# Substitutions in a minibinder against a Kribbella lipoprotein

The target was a lipoprotein from Kribbella, or possibly one domain of it.

Target sequence: MLLLLAVGCASLTGCGPGQSGMIGLSVDDAGRTIVVLQDCKGDIDKLKLVMLGRLKTDPETVLVEWSNPKSPKGVVQFPLVEGAGKWKPQSPVPEFDVTRHYQLRGKKENDWSNAIDITFTPTELKDLQPGQVLRWKRGLGEANEIVTMDEYTPKDCG

Starting binder: MEDYLDEMIARYAGFDDPDRELLNAALNDYQSLRIRYGADSEEIRRFLAVYRELEARVEAREQ

Predicted structure:
């Protein structure tokens, strides 16, 4: 009849309400941009590539969508442009404009996003080297960071 | 001109029982809003006030 279950939540990270995951970007040896999807609960089944607006009144534009109702739990990697398996883009991924910000969003069936999105510029992608992952340093006011794939696999996935 | 920001604030201000999923959604919106309005803007300060209130409620609920 003790609160030892609550102690389990306090002993290490990863207890409590989980997040659905995180999206990062890497590059392969051929120079292709690779989506690195951390799906913590196995419920991220849609991705959207969005071009963000530049001004207060400038709307954002959804450029590309992906749908994979059988997305597995864990880290999934696939080329952004070509796709792989069920993660094939529903429209062609356009050439990026170096003056714009883009965002890759992960969601489950409802309208709420449960993955932490990645906001990026083409320059940030150009600076990646194989073995590196671009991810958001999660937090108000934080910028993106480059980590290794080993560092990318978040300890707080559950 | 502020219709979009007011809509985003309204999205979060009315939740009765916020959780970590709602905070994640707000963090994702913050990523977009700071590009649209600028990180030091009054609009972002208004959104962040809502976020901090949500965060406090989630933290209190979890303790």
């Amino acid at each position: 009849m003790l609160l030892l279950l609550a102690v389990g939540c306090a002993s290490l990270t990863g207890c409590g309400p989980g997040q659905s995951g995180m999206i990062g970007l890497s590059v392969d040896d051929a120079g292709r941009t690779i989506v690195v999807l951390q799906d913590c609960k196995g419920d991220i089944d849609k991705l959207k590539l969005v071009m963000l607006g530049r001004l207060k009144t400038d709307p954002e534009t959804v450029l590309v969508e992906w749908s994979n109702p059988k997305s597995p739990k864990g880290v999934v990697q696939f080329p952004l442009v070509e796709g792989a398996g069920k993660w094939k883009p529903q429209s062609p991924v356009p050439e990026f404009d170096v003056t714009r910000h883009y965002q890759l969003r992960g969601k489950k069936e409802n309208d709420w996003s449960n993955a932490i999105d990645i906001t990026f510029t083409p320059t940030e992608l150009k600076d990646l080297q194989p073995g590196q992952v671009l991810r958001w340093k999660r937090g108000l006011g934080e910028a993106n960071e480059i980590v290794t794939m080993d560092e990318y696999t978040p300890k707080d996935c559950g | 001109m502020e219709d979009y920001l007011d809509e985003m604030i309204a999205r979060y201000a009315g939740f009765d029982d916020p959780d970590r999923e709602l905070l994640n959604a707000a963090l994702n919106d913050y990523q977009s809003l700071r590009i649209r309005y600028g990180a030091d803007s009054e609009e972002i300060r208004r959104f962040l006030a809502v976020y901090r209130e949500l965060e406090a409620r989630v933290e209190a609920r979890e303790q």

All structures and outcomes below were computed, and none was confirmed by experiment.

## R20P, E21D, L22R and I35V

These substitutions fell in helix 2 of the starting binder, the first parent. R20 had no steady contact, E21 formed a salt bridge with target K41, L22 lay against target W112, and I35 met target L52 and H101.

Carrying all four, the binder was predicted to bind more strongly, and it became the parent. D21 lay against target W112 and S113 and made a backbone hydrogen bond to N114, while P20 grazed target P17 and G18. R22 and V35 kept their predecessors' partners. Binder N28 gained a hydrogen bond to target N114, and R34 one to the target's E142 backbone. A shorter acid at 21 may have seated the helix better, though no substitution was tested alone.

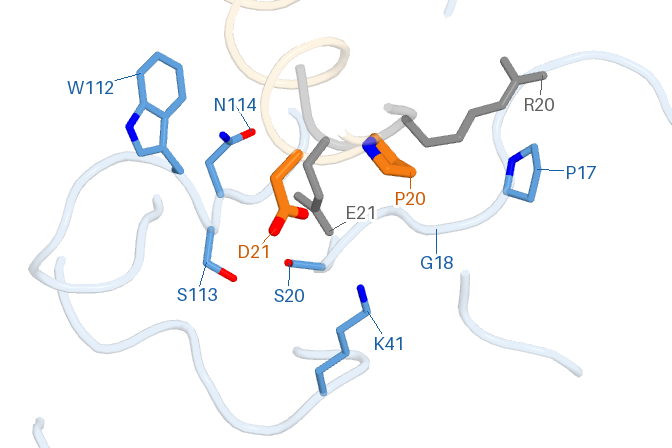
E21D and R20P near target P17, K41 and W112 to N114, with old side chains gray, new ones orange and target residues blue. These views use one predicted model apiece and draw its polar contacts as dashes; some don't hold up in repeat predictions, and the text doesn't count them.

## D21V, N28Y, R36Y and L48V

Binder D21 adjoined target W112 to N114, and N28 hydrogen-bonded to target N114, A115 and D117. R36 bonded to the target backbone at K56 and D58, and L48 touched target L140.

Predicted affinity after these substitutions stood far below the parent's, so they were dropped. The binder could not be placed reliably. Bulky tyrosines may have disrupted the hydrogen bonds at 28 and 36.

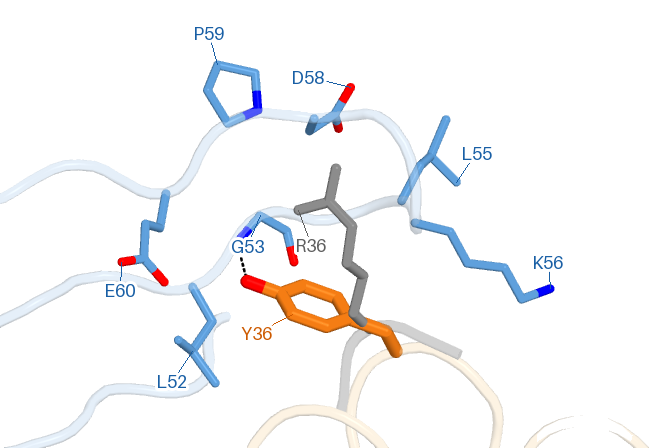
R36Y near target L55, K56 and D58.

## D21R and N28Q

The same two binder residues, D21 and N28, bordered the target loop from W112 to D117.

Once both substitutions were in, modelled affinity was much lower, and the parent stayed. Again no dependable complex emerged. Glutamine kept the amide but may have overreached its partners; the charge reversal at 21 could equally have been responsible.

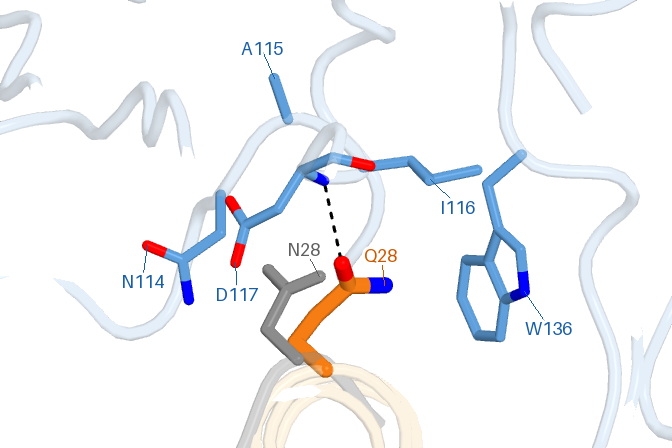
N28Q near target N114 to D117.

## R22S, N24F, Q31D and L48I

Binder R22 touched target W112, N24 met target I116 and R138, and L48 met target L140. Q31 rested on target W136 and hydrogen-bonded to T119 and the D117 backbone.

With these changes the variant was probably a far weaker binder, and it was discarded. F24 added contact with target P17 and Q19, and I48 kept L140. However, S22 left target W112, D31 lost the backbone bond, and binder N28 lost bonds to target N114 and D117. Extra nonpolar contact apparently could not make up for these losses.

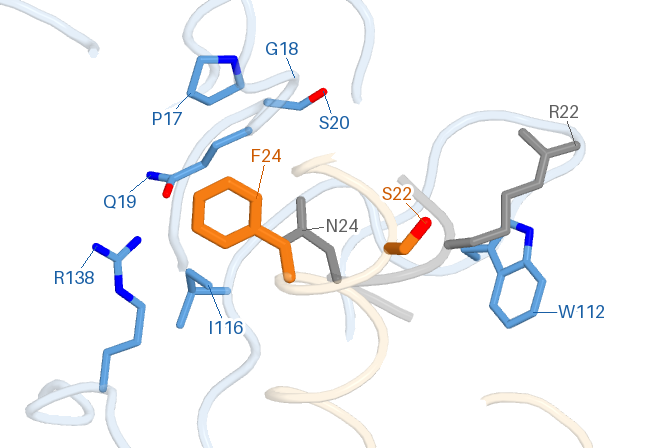
N24F and R22S near target P17, Q19, W112 and I116.

## I44L and L48V

In binder helix 3, I44 had no steady target contact and L48 touched target L140.

Computed affinity after this pair stood above the parent's, and both were carried forward. V48 still met target L140, while L44 stayed off the interface. Binder R52 now reached L140 too, and D21 formed a salt bridge with target K41. A small repacking of the helices may have helped.

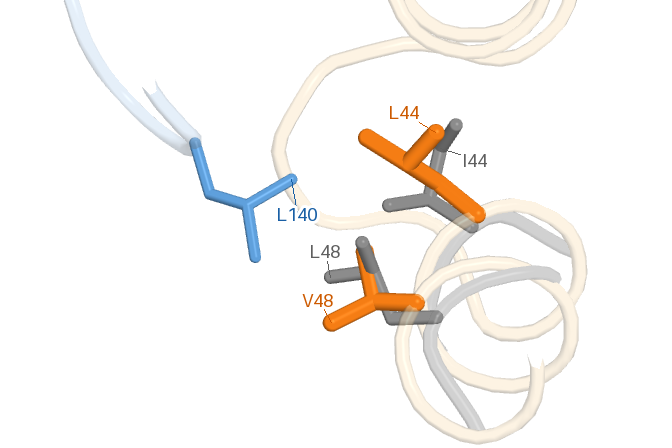
L48V and I44L with target L140.

## P20G, R22L, Q31R and V48L

Binder P20 touched target P17, R22 touched target W112, and V48 touched target L140. Q31 bonded to target D117 and T119.

Once these were in, predicted affinity fell sharply, and none was kept. Both leucines retained their partners, but G20 only brushed target G18. R31 traded its bonds for one to target N144, and binder N28 lost a bond to D117. Arginine was perhaps too long here, and flexible glycine may have loosened the start of the helix.

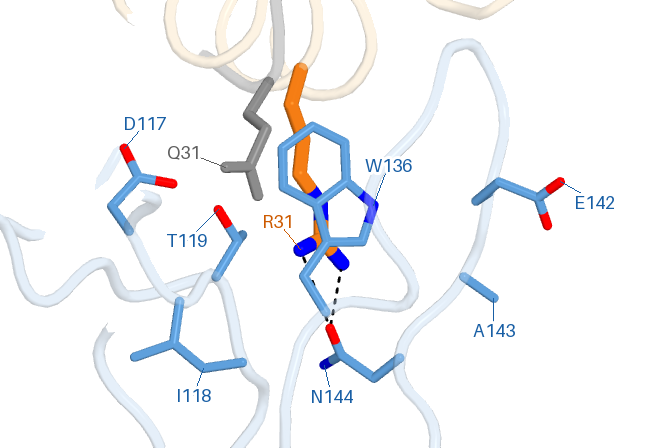
Q31R near target D117, T119, W136 and N144.

## E2R, R11F, P20G and Q31R

Binder E2 had no steady contact and R11 touched target W112. P20 and Q31 again started beside target P17 and D117, respectively.

Carrying this set, the binder was expected to be much weaker than the parent, which remained. R2 made no steady contact and F11 kept target W112, but binder Y12 lost it. R31 bonded to target N144 and the T119 backbone, leaving D117. P20G and Q31R were shared with the previous variant, which cast suspicion on the pair without separating them.

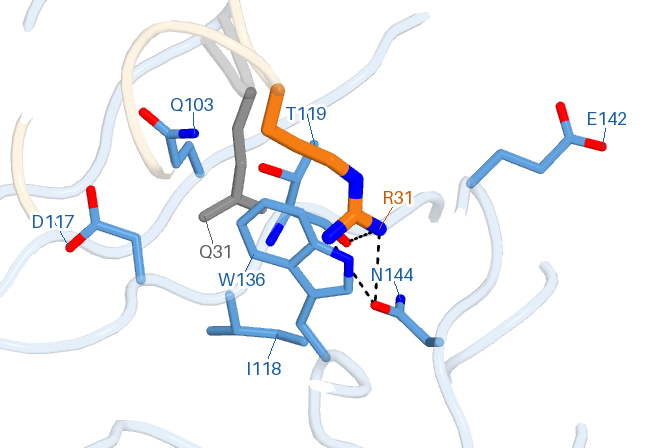
Q31R near target Q103, D117, T119 and N144.

## M1G, P20Y, D21E and V35L

Binder M1 grazed target K56, and P20 touched target P17. D21 met target K41, W112 and S113, close to the like-charged D111. V35 met target L52 and H101.

Modelled affinity afterward stood below the parent's, and the variant was set aside. G1 grazed target T57 and Y20 covered target G16 and P17. E21 kept the salt bridge but lost target S113, and L35 lost target L52. The shorter side chains at 21 and 35 may have fitted better.

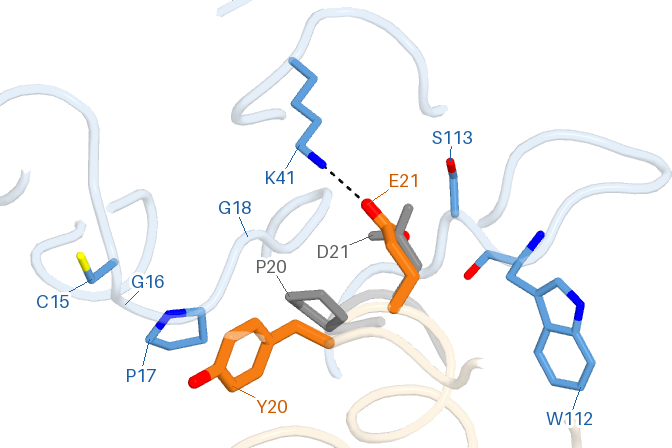
D21E and P20Y near target G16, P17, K41 and W112.

## Y4N, M8Y, F15A and E62S

Of these binder residues, only F15, in a loop, steadily touched the target, at W112.

Once all four were in, predicted affinity was higher, and this variant became the parent. A15 gave up target W112, Y8 just reached target E60, and N4 and S62 made no steady contact. Binder R36 exchanged its bond to the target's D58 backbone for bonds to the L55 backbone and contact with G53. That shift may have helped, but the new residues' own contacts did not explain the gain.

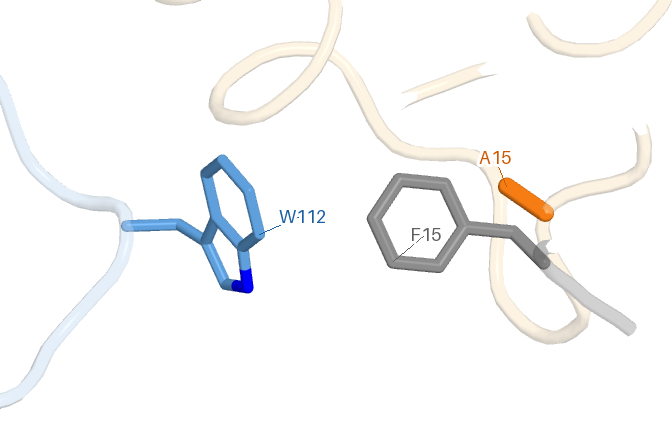
F15A with target W112.

## Y8D and N28R

Binder Y8 skimmed target E60, while N28 hydrogen-bonded to target N114, A115 and D117.

With both substitutions, the variant was probably a far weaker binder, and it was dropped. D8 had no steady contact. R28 lay along target N114, I116 and D117 without hydrogen bonds. Like tyrosine and glutamine, arginine may have been too large to reproduce asparagine's geometry.

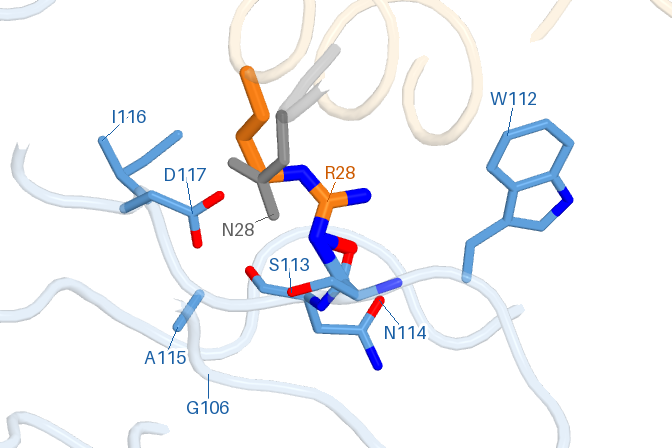
N28R near target N114 to D117.

## R22V, A25I, E43R and Y51W

Binder R22 and A25 touched target W112, E43 formed a salt bridge with target K56, and Y51 met target L140.

Computed affinity after these changes stood far below that of the parent, which was retained. W51 kept its partner and I25 met target W112 and N114, but binder V22 and D21 both lost W112. Isoleucine may have crowded that loop, and R43 removed the salt bridge by reversing the charge.

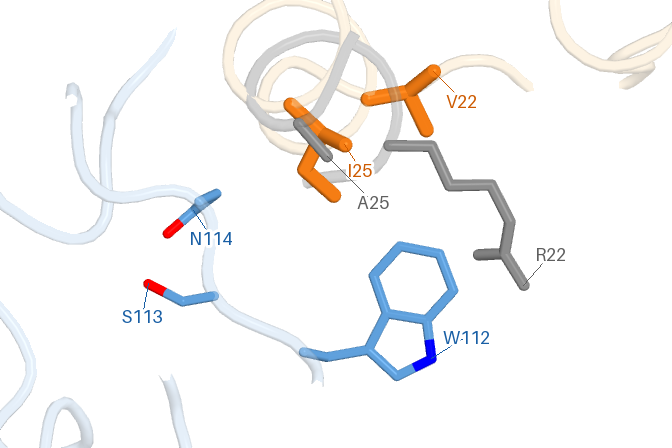
A25I and R22V near target W112 to N114.

## D21N, N24S, Q31T and R34N

Binder D21 bonded to target S20 and N114, and N24 touched target I116. Q31 bonded to target D117 and T119, and R34 to the target's E142 backbone.

Once these were in, expected affinity was much lower, and they were discarded. N21 lost its bonds, and N34 had no steady contact. S24 moved to target P17 and N114, and T31 bonded to target Q103 and D117 but lost T119. Staying polar seemed insufficient when reach and charge changed.

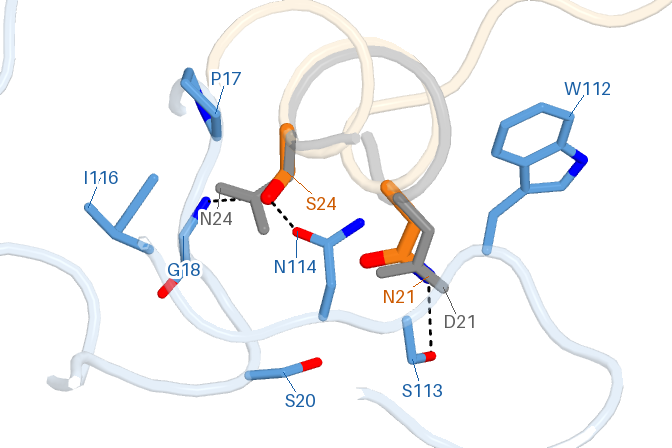
D21N and N24S near target P17, S20, N114 and I116.

## Y12K and R22N

Binder Y12 and R22 both rested against target W112.

Carrying this pair, the binder was predicted to be far weaker, so the parent stayed. Neither new residue held a steady contact, and binder D21 also left target W112 and S113. The tryptophan probably needed the cover that an aromatic ring and a long side chain had supplied.

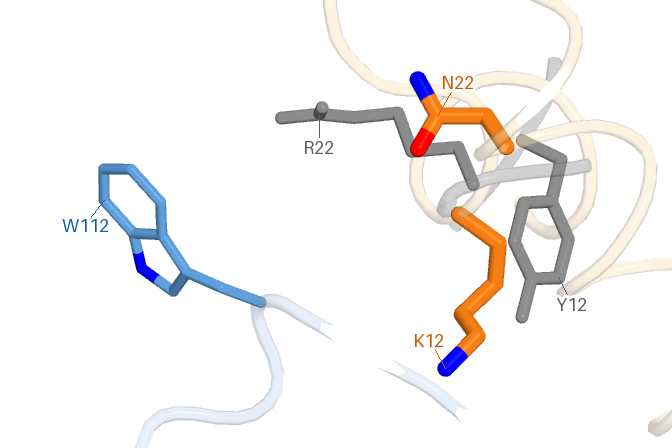
R22N and Y12K with target W112.

## M1S, L27T, S32F and R36L

Binder M1 had no steady contact, and L27 met target W136 and R138. S32 bonded to target Q103 and R105, and R36 to the target backbone at L55 and K56.

Predicted affinity afterward stood below the parent's, and the set was dropped. S1 grazed target K56, and T27 kept only target W136. F32 met target L52, and L36 met target L55 and K56, both without hydrogen bonds. Nonpolar contact probably repaid those bonds only in part.

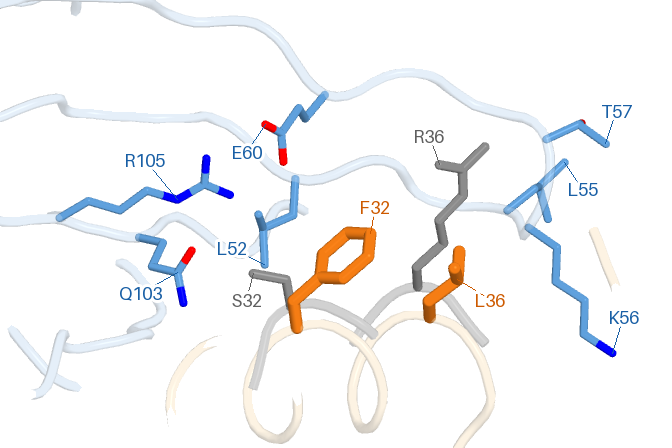
R36L and S32F near target L52, K56, Q103 and R105.

## R22L, L27M, Y30L and E43S

Binder R22 touched target W112, L27 met target W136 and R138, and E43 paired with target K56. Y30 covered target W136 and L140 and bonded to the G141 backbone.

Once these were in, modelled affinity dropped steeply, and none was kept. L22 and S43 had no steady contacts, and M27 exchanged target R138 for I116. L30 kept only target L140, lacking tyrosine's ring and hydroxyl. The cost was plausibly spread over several sites.

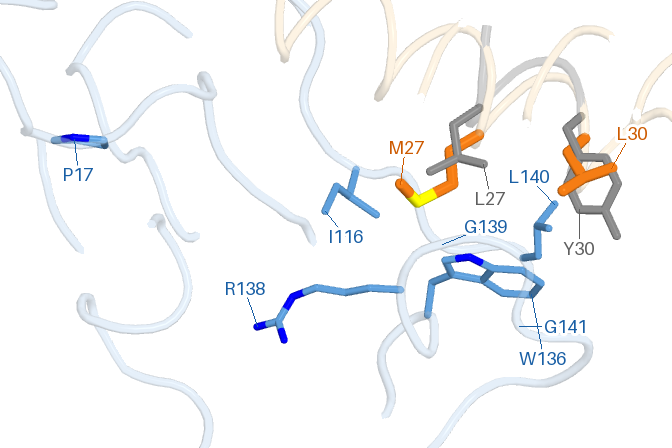
L27M and Y30L near target I116, W136, L140 and G141.

## R34V and E59K

Binder R34 bonded to the target's E142 backbone, while E59 had no steady contact.

With this pair, the variant was probably a much weaker binder, and the parent remained. V34 touched target E142 without bonding, and K59 stayed off the interface. Binder L27 lost target W136, and R36 lost a bond to target L55. Arginine's reach may have steadied the helix, although a charge effect from K59 could not be excluded.

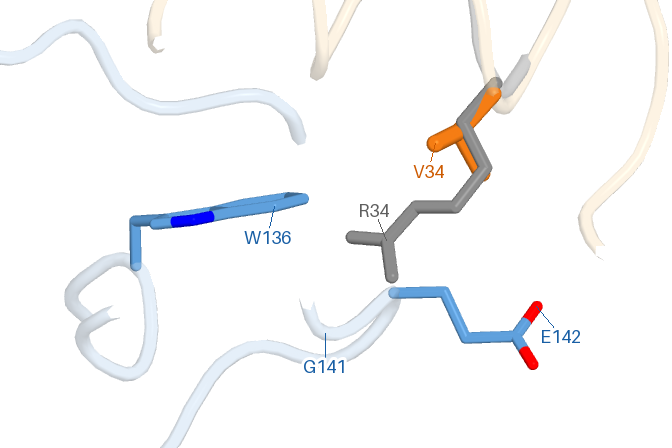
R34V near target W136, G141 and E142.

## The resulting design and the target's preferences

The best design came from the Y4N, M8Y, F15A and E62S variant, which also carried R20P, E21D, L22R, I35V, I44L and L48V. It had a confidently modelled interface and was predicted to bind far more strongly than the starting binder.

Final binder: MEDNLDEYIARYAGADDPDPDRLNAALNDYQSLRVRYGADSEELRRFVAVYRELEARVEARSQ

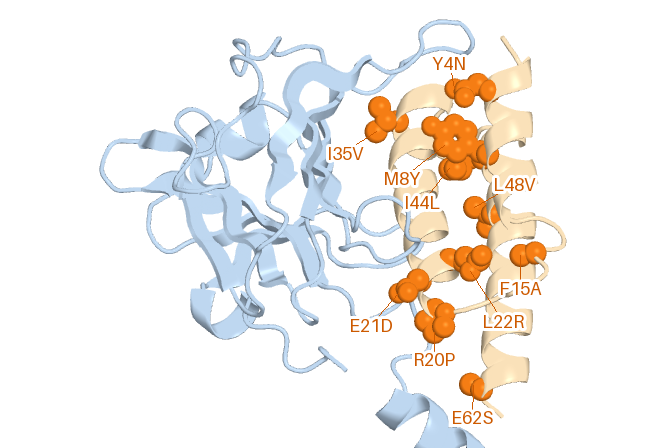
The final complex, with the target pale blue, the binder pale orange and side chains that differ from the start as orange spheres.

Since substitutions always came in groups, preferences at single positions remained inferences. The predictions favored a binder whose helix 2 carried most of the interface, with the amides of N28 and Q31 bonding along target N114 to T119 and a small polar S32 facing target Q103 and R105. They favored long hydrogen-bond donors, R34 and R36, against target loop backbones, and an acidic E43 opposite target K56.

Around target W112, they favored the binder's aromatic Y12, short acidic D21, long R22 and small A25, with P20 nearby, while F15 was dispensable. Binder L27, Y30 and Y51 supplied nonpolar cover across target W136 and L140, and compact V35 suited target L52 and H101.

The predictions disfavored enlarging binder position 28, changing the length of 31, uncovering target W112, and trading hydrogen bonds or the K56 salt bridge for added bulk.